An antibody Fv against Pyrococcus furiosus archease

Target, protein archease: MRQWEHYEHTADIGIRGYGDTLEEAFEAVALALFDVIVNVRKIEKKVEIDIEVEGEDLESLLYSFLEELLYLHDIEGLVFGDFKVKIEQKDGKYILRGKAYGEKFDPEKHEPKEEVKAITYHDMKIERLPDGRWMAQLVPDI

Starting Fv: VH: QVQLQESGPGLVKPSETLSLTCTVSGFSINTHLLHWVRQAPGKGLEWLGVIGGGDITRYNTPFTSRLTISVDTSKNQFSLKLSSVTAADTAVYYCARRTTPSLGHWGQGTLVTVSS VL: EIVLTQSPDFQSVTPKEKVTITCRASQSVRNYLHWYQQKPDQSPKLLIKHASTLASGIPSRFSGSGSGTDFTLTINSLEAEDAATYYCQQSYSYPRTFGQGTKLEIK

Modelled complex:
Amino acid sequence: MRQWEHYEHTADIGIRGYGDTLEEAFEAVALALFDVIVNVRKIEKKVEIDIEVEGEDLESLLYSFLEELLYLHDIEGLVFGDFKVKIEQKDGKYILRGKAYGEKFDPEKHEPKEEVKAITYHDMKIERLPDGRWMAQLVPDI
Amino acid sequence: QVQLQESGPGLVKPSETLSLTCTVSGFSINTHLLHWVRQAPGKGLEWLGVIGGGDITRYNTPFTSRLTISVDTSKNQFSLKLSSVTAADTAVYYCARRTTPSLGHWGQGTLVTVSS
Amino acid sequence: EIVLTQSPDFQSVTPKEKVTITCRASQSVRNYLHWYQQKPDQSPKLLIKHASTLASGIPSRFSGSGSGTDFTLTINSLEAEDAATYYCQQSYSYPRTFGQGTKLEIK
């Protein structure tokens, strides 16, 4: 079960996701990212885009995943309201493959909130919680 | 296996429309950004435009009045039409697919000569 | 539009030598700078993405560095099959642009 939230970190907004699997926690953080930018509940799933990224560790993988999504938003004009990904470990690095579901960004429909300037490693954590869930978080540059 | 293959006439008369098709396999055309790039003989690479889901269509500035890129999802094809061609449009034309964040898959290219 | 200027335009090199090719952007492209190899009568092939990440299947003698406006492609211990034209390309903004190319020949 995926859950996500925003949290306060000094004067910044943190994004945090939870899931029963590592993949679900990554998907949940991505939902939290788009809810910083717009009202994520207003995003229809009209198109799907294949995603493939890699990282030397889980932290760089999460960075690369969210950076790709931010790129697609900033440069290609898309917003995403759902994700389905798989994470594999091969040859000492991680590969994330999956799909992002969304549509063309429409400011009148999607209710813009904040501009995210960059994905960062600030306050980034990826942990298995005592209750067995995975948690992932970071503070993006607003 | 991801594959892209350009097809179309190798010779086009001046003032007519150059029309090319890229047939793709190994991926769903609707889930990727798809580009056209050309290369005049002995010259460098020139980006023409891109098409993708979410109504993404963009053309390089010199071509905005002459270029149309379109998709036929039922045939797994996307197409290029360039109107009012001249000898300056003689080039090898490539289709390419974006693989984050670059052009990771290319067709083999097709030469189009504009001549009387 | 972002102009990419490569140097040199042409270089004749001996096998086993180190080769360095530069790409300068007219404004920052951060790390959205990619390198391609094109052999005669072939389509371009991705070598390096994101300035420094080796593409799948590319030999480790190729490497990239730089960020912002100044980028370098390095070939350590050149091999005969590396004779080709090399292009940098930016994906930071539209229109996408390529450098003018650097042609390497083997003596």

The site is an acidic surface where a helix carrying E67, E68, Y71, L72, I75 and E76 lies beside the strand from V47 to E54, with L78 nearby. Target residues have no prefix, while H: and L: mark the heavy and light chains, each numbered sequentially. Every structure here is a prediction, and every binding outcome is computed rather than measured.

At the start, H:T31 in CDR-H1 hydrogen-bonds to D50, backbone to backbone, and H:R98 and H:T100 in CDR-H3 engage E68. CDR-L1 meets E67 and Y71, and CDR-L3 reaches Y71, I75 and E76. Each design is built on the current lead, initially this Fv, and its substitutions carry forward only if it takes over.

1. H:I56K with L:S91R is predicted to weaken binding greatly. In the current lead, H:I56 of CDR-H2 rests against L78, and the backbone of L:S91 in CDR-L3 hydrogen-bonds to Y71. With both long, charged side chains present, the Fv cannot be placed reliably, and neither substitution can be singled out.

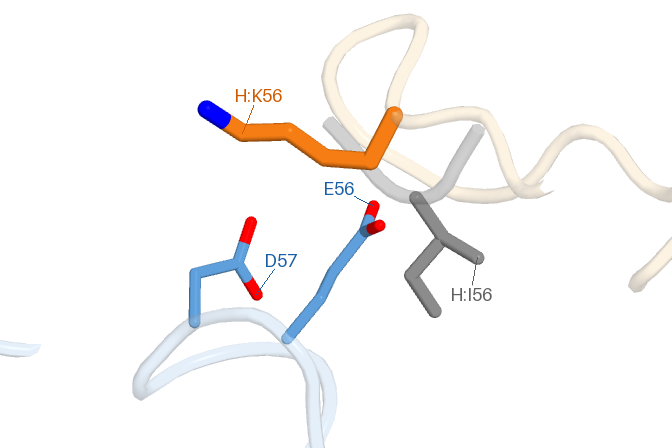
H:I56K near target E56 and D57, with the previous binder overlaid on the new pose, the old side chain gray, the new one orange and target residues blue. Only one of the repeated predictions is pictured each time, with dashes for its possible hydrogen bonds; the text follows the consensus of the predictions, so the two can differ.

2. H:G53W raises predicted affinity and becomes the current lead. This CDR-H2 glycine only grazes V47 and L78, whereas the indole lies against I49, L72, E76 and L78. Covering that largely hydrophobic patch between strand and helix probably outweighs the loss of the salt bridge from L:R30 to E67.

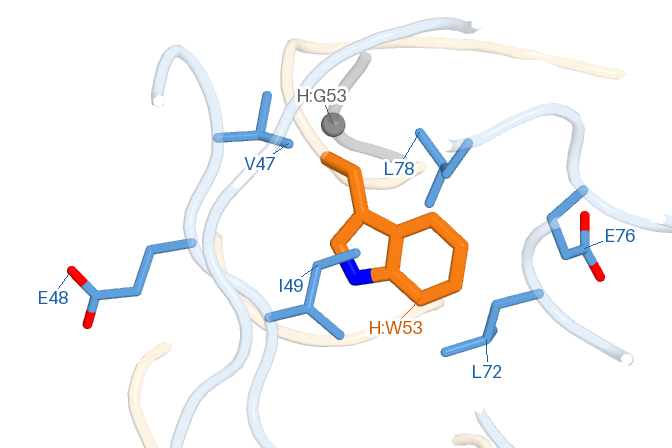
H:G53W among target V47, I49, L72, E76 and L78.

3. With H:S28H and L:Y32N, predicted affinity is much lower. H:S28 in CDR-H1 hardly reaches D50, while L:Y32 in CDR-L1 hydrogen-bonds to E67 and leans on Y71. The tyrosine has more to lose, but the variant gives no dependable pose, and the pair does not separate the two effects.

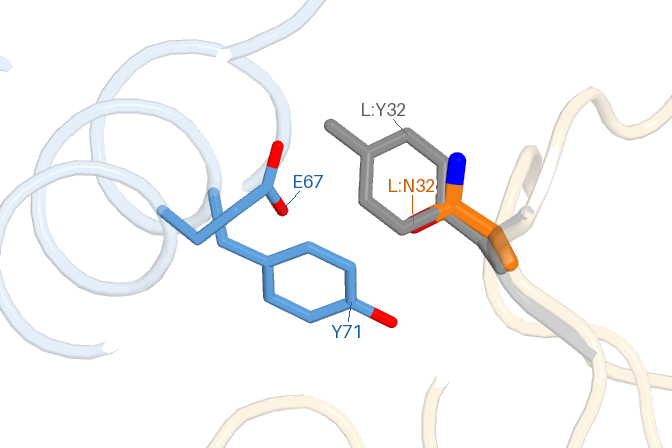
L:Y32N with target E67 and Y71, the previous binder overlaid on the new pose.

4. L:Y32H alone is predicted to weaken binding sharply. Again the placement of the Fv is uncertain. Histidine keeps a ring but lacks the reach of the phenol, which suggests that this lead depends on the tyrosine spanning E67 and Y71.

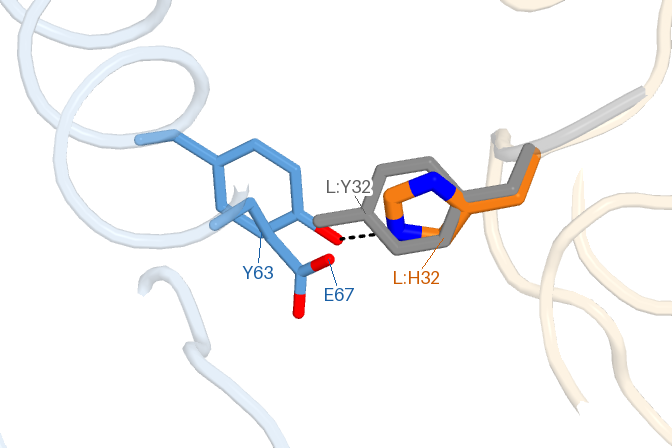
L:Y32H with target Y63 and E67, the previous binder overlaid on the new pose.

5. H:T100S leaves predicted affinity about the same. Serine keeps the CDR-H3 hydrogen bond to E68 without threonine's packing, so the methyl group seems dispensable. Among other shifts, L:R30 regains its salt bridge to E67 while framework residue L:K49 loses its own to E54.

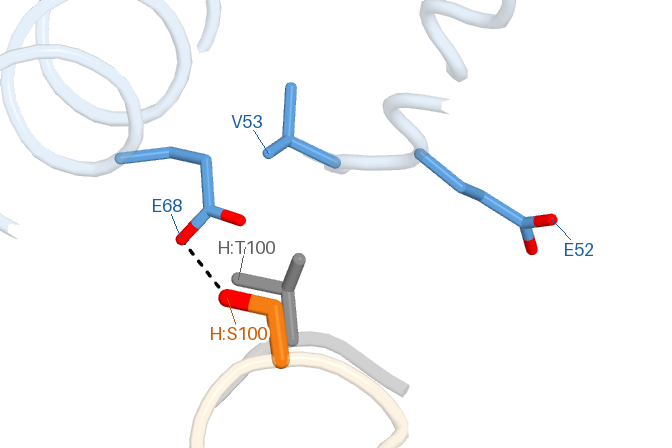
H:T100S beside target E52, V53 and E68.

6. H:T31R makes little difference to predicted binding. Arginine preserves the backbone hydrogen bond to D50 and the packing along E48, I49 and D50, and it forms salt bridges with E48 and D50. It also approaches K99, where repulsion between like charges may cancel the gain.

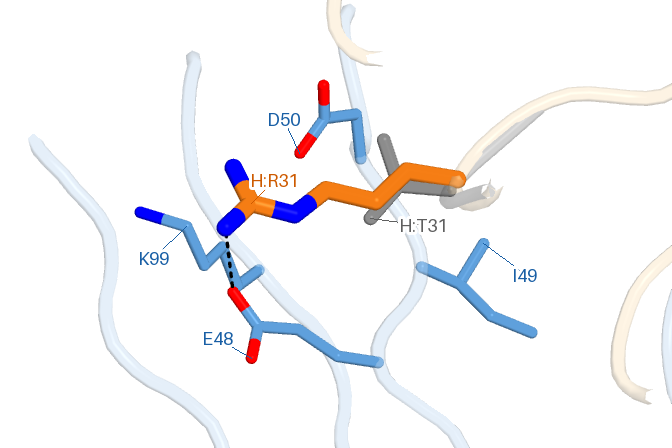
H:T31R with target E48, I49, D50 and K99.

7. Predicted affinity falls steeply with H:T100R. The threonine sits against E68 and hydrogen-bonds to it, but the arginine variant has no trustworthy pose. A positive charge might seem suited to this acidic spot, so perhaps the side chain is too long to fit.

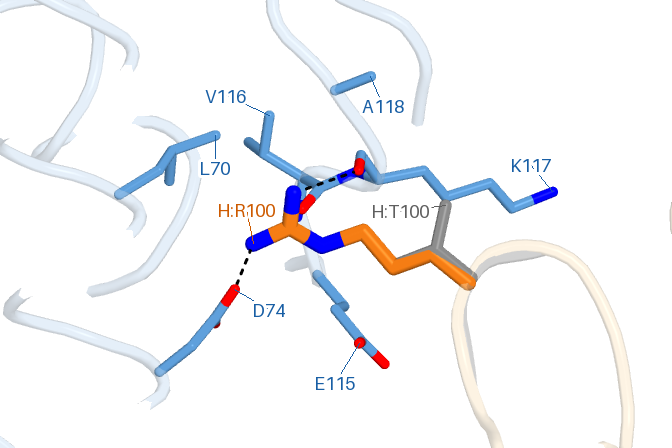
H:T100R with target L70, D74, E115 and K117, the previous binder overlaid on the new pose.

8. H:T100H is predicted to leave binding essentially unchanged. Histidine reproduces both the hydrogen bond and the packing that threonine makes with E68. The position evidently accepts a polar side chain of moderate size.

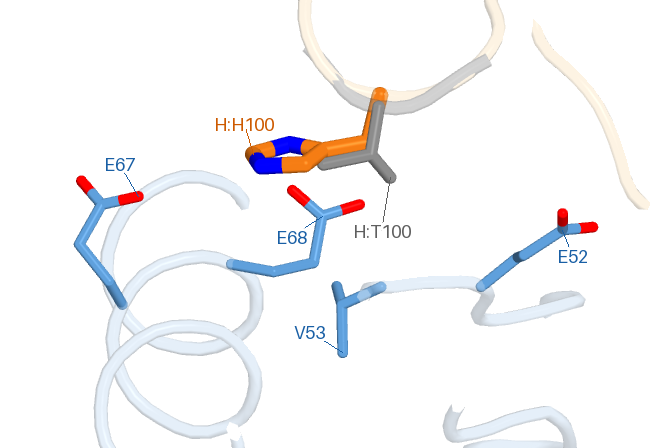
H:T100H beside target E52, V53, E67 and E68.

9. Combining H:W53T with H:T100S lowers predicted affinity. H:T53 touches V47 and I49 but gives up the tryptophan's contacts with L72, E76 and L78, while H:S100 still bonds to E68. Since H:T100S alone is neutral, the cost probably comes from uncovering the hydrophobic patch.

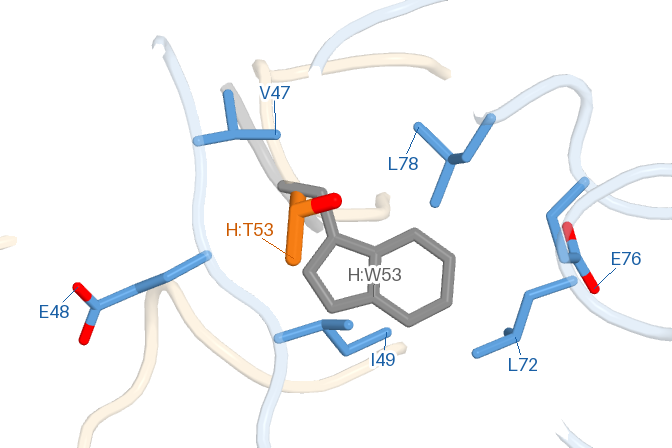
H:W53T among target V47, I49, L72, E76 and L78.

10. H:R98Q with L:S91F is predicted to weaken binding severely. Glutamine loses the arginine's salt bridge to E68 and its packing against Y71, and H:T100 loses its hydrogen bond to E68. L:F91 retains the backbone bond to Y71. The contacts therefore point to H:R98Q, although this pair does not isolate it.

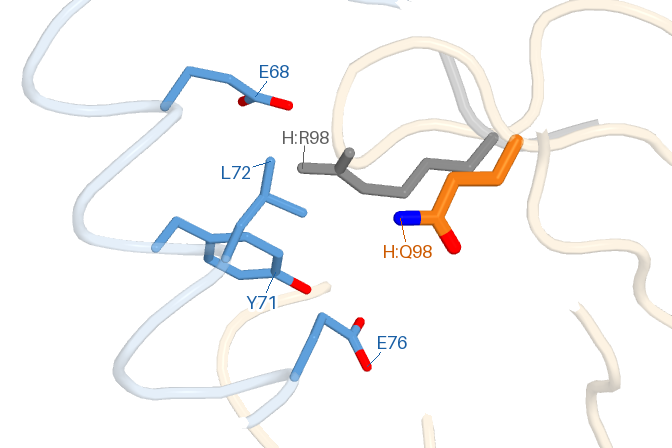
H:R98Q with target E68, Y71, L72 and E76.

11. H:P101A is predicted to strengthen binding, and it joins H:G53W in the current lead. The proline makes no consistent target contact, whereas alanine settles against Y71. Removing the ring may let CDR-H3 adjust its backbone, which would also explain why H:T100 lets go of E68.

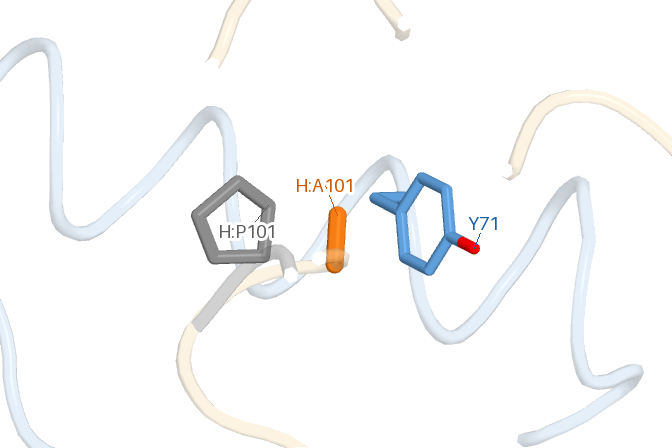
H:P101A beside target Y71.

12. With H:L33F and L:R96F, predicted affinity is higher, and both enter the current lead. In CDR-H1, leucine touches only E76, while phenylalanine also reaches I49 and L72, and H:W53 withdraws from L72 and E76. In CDR-L3, L:F96 exchanges the arginine's hydrogen bond to Y71 and salt bridge to E76 for nonpolar contact with I75. H:R98 switches from E68 to E76, perhaps making up for the lost charge.

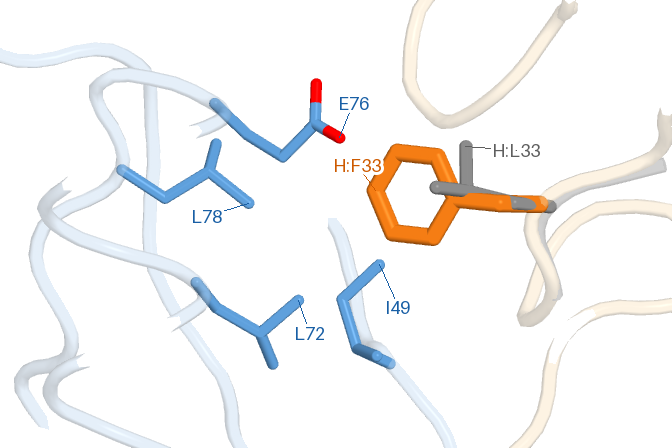
H:L33F among target I49, L72, E76 and L78.

13. The reversion H:F33L is predicted to weaken binding. Leucine keeps E76 but loses I49 and L72, and H:T31 sits less closely along the strand. H:W53 returns to L72 without making up the difference. The phenylalanine thus contributes in its own right, probably by filling the space between strand and helix.

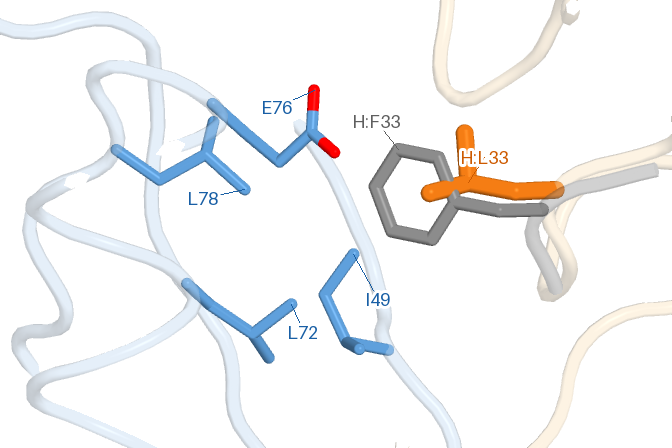
H:F33L among target I49, L72, E76 and L78.

14. H:W53G gives slightly higher predicted affinity, so glycine returns in the current lead. The tryptophan's contacts with V47, I49, L78 and E103 largely vanish, and H:I56 comes to rest on L78. With H:F33 now covering I49 and L72, the indole may be redundant or mildly crowding.

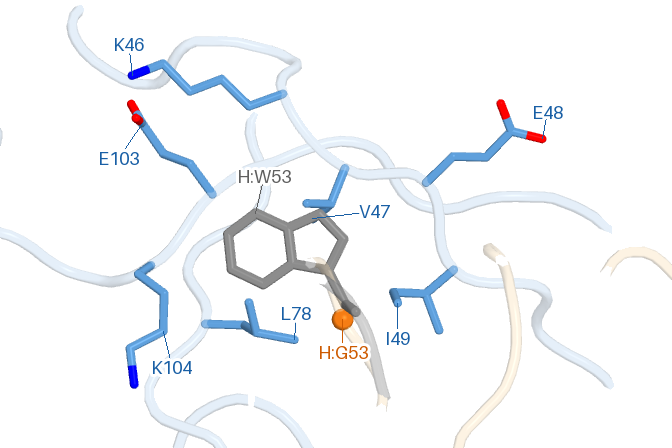
H:W53G with target V47, I49, L78, E103 and K104.

15. L:S91F has no appreciable effect on predicted affinity. The hydrogen bond to Y71 comes from the backbone and survives the change of side chain, while H:T99 gains contact with E52. This adds to the suspicion of H:R98Q in design 10, although the background differs.

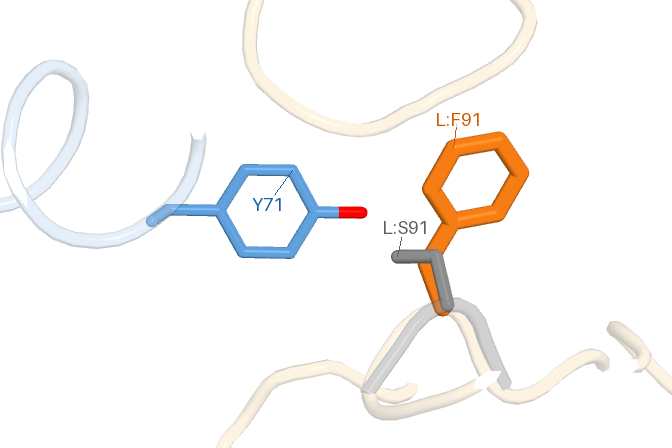
L:S91F beside target Y71.

16. Predicted binding holds about level with H:F33R and H:T100N. H:R33 trades the ring's contacts with I49 and L72 for a salt bridge to E76, and H:N100 bonds to E68 where threonine bonds to the E52 backbone. CDR-H2 loses contacts with I75, L78 and K104. The new polar interactions may offset these losses, but each substitution's share is unknown.

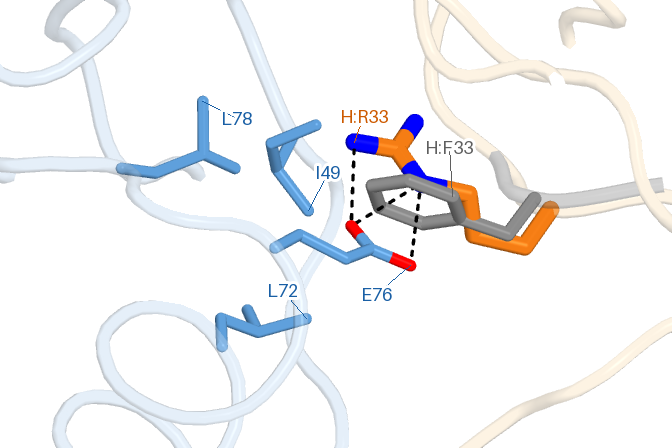
H:F33R among target I49, L72, E76 and L78.

17. L:Y32N on its own leaves predicted affinity roughly unchanged. Asparagine drops the hydrogen bond to E67 and only brushes Y71, and the L:R30 salt bridge to E67 goes too. These contacts do not explain the contrast with designs 3 and 4. Possibly the substitutions adopted since then make the interface less reliant on CDR-L1.

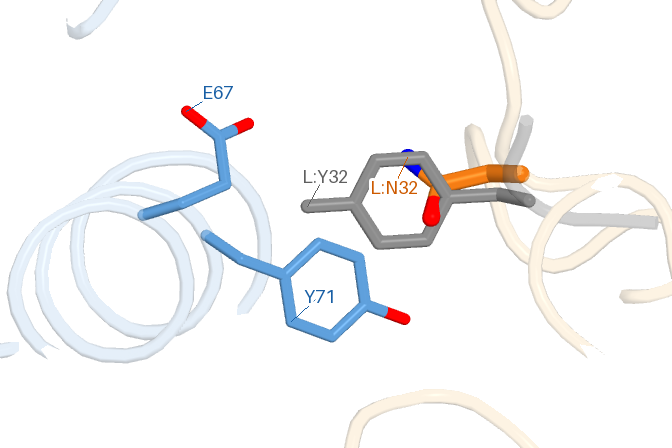
L:Y32N beside target E67 and Y71.

18. H:R58I with L:F96I gives far lower predicted affinity. H:R58 in CDR-H2 hydrogen-bonds to the backbone of I75 and L:F96 lies against the same residue, but neither isoleucine keeps a lasting target contact. H:R98 also swings from E76 back to E68. Releasing I75 is a plausible cause, though either substitution could dominate.

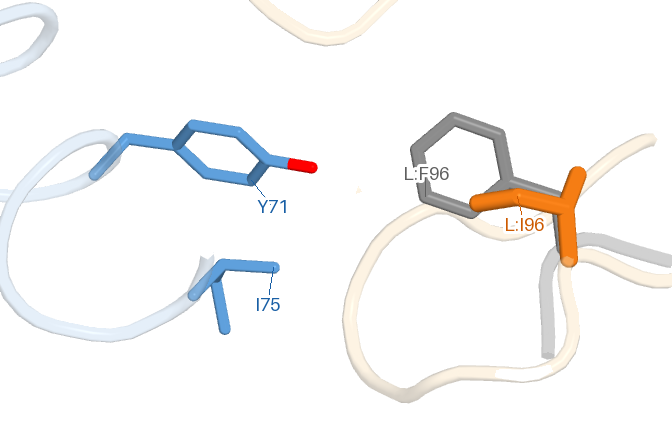
L:F96I beside target Y71 and I75.

19. H:G54A with L:Y92N is predicted to bind about as well as the current lead. Alanine adds CDR-H2 contact with V47 and K104, while H:I56 loses K104 and L:R30 loses its salt bridge to E67. L:Y92 and L:N92 both merely skim I75, so these positions look peripheral.

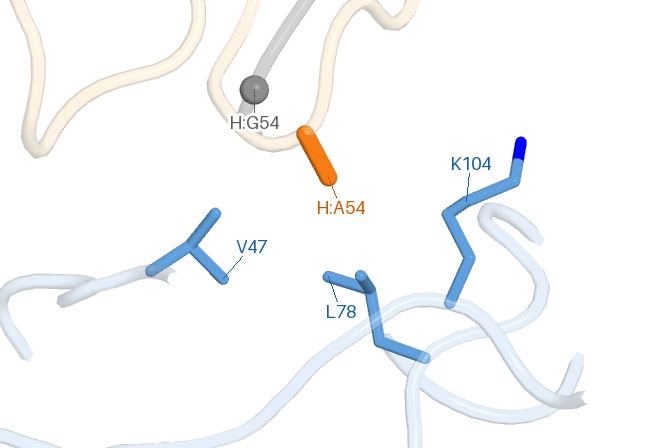
H:G54A with target V47, L78 and K104.

The best overall is design 14, with far higher predicted affinity than the start and a confidently modelled interface. It differs from the start by H:L33F, H:P101A and L:R96F.

Final Fv: VH: QVQLQESGPGLVKPSETLSLTCTVSGFSINTHFLHWVRQAPGKGLEWLGVIGGGDITRYNTPFTSRLTISVDTSKNQFSLKLSSVTAADTAVYYCARRTTASLGHWGQGTLVTVSS VL: EIVLTQSPDFQSVTPKEKVTITCRASQSVRNYLHWYQQKPDQSPKLLIKHASTLASGIPSRFSGSGSGTDFTLTINSLEAEDAATYYCQQSYSYPFTFGQGTKLEIK

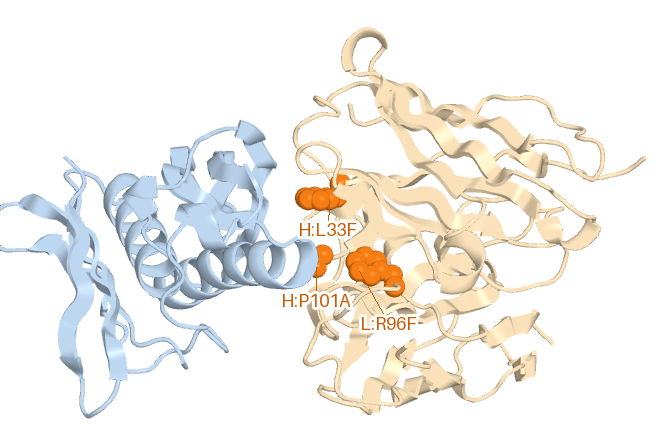
The final complex, with the target pale blue, the binder pale orange and side chains that differ from the start as orange spheres.

The predictions favor an aromatic side chain over the hydrophobic patch at I49 and L72. H:F33 serves best, and H:W53 helps when paired with H:L33 but is slightly unfavorable beside H:F33. Arginine at H:33, bridging to E76, is a comparable option, seen only with H:T100N. Along the helix, the favored arrangement has a small H:A101 against Y71, a positive H:R98 paired with a glutamate, and H:R58, L:Y94 and L:F96 gathered around I75 and E76. H:I56 covers L78, and H:31 holds the strand through a backbone bond to D50 that threonine and arginine both support.

The predictions also favor a small or medium polar residue at H:100 over arginine, so an acidic site is no general argument for adding positive charge. Tyrosine is the safer choice at L:32, although the final background tolerates asparagine. The paired changes to avoid are H:I56K with L:S91R, H:R98Q with L:S91F, and H:R58I with L:F96I.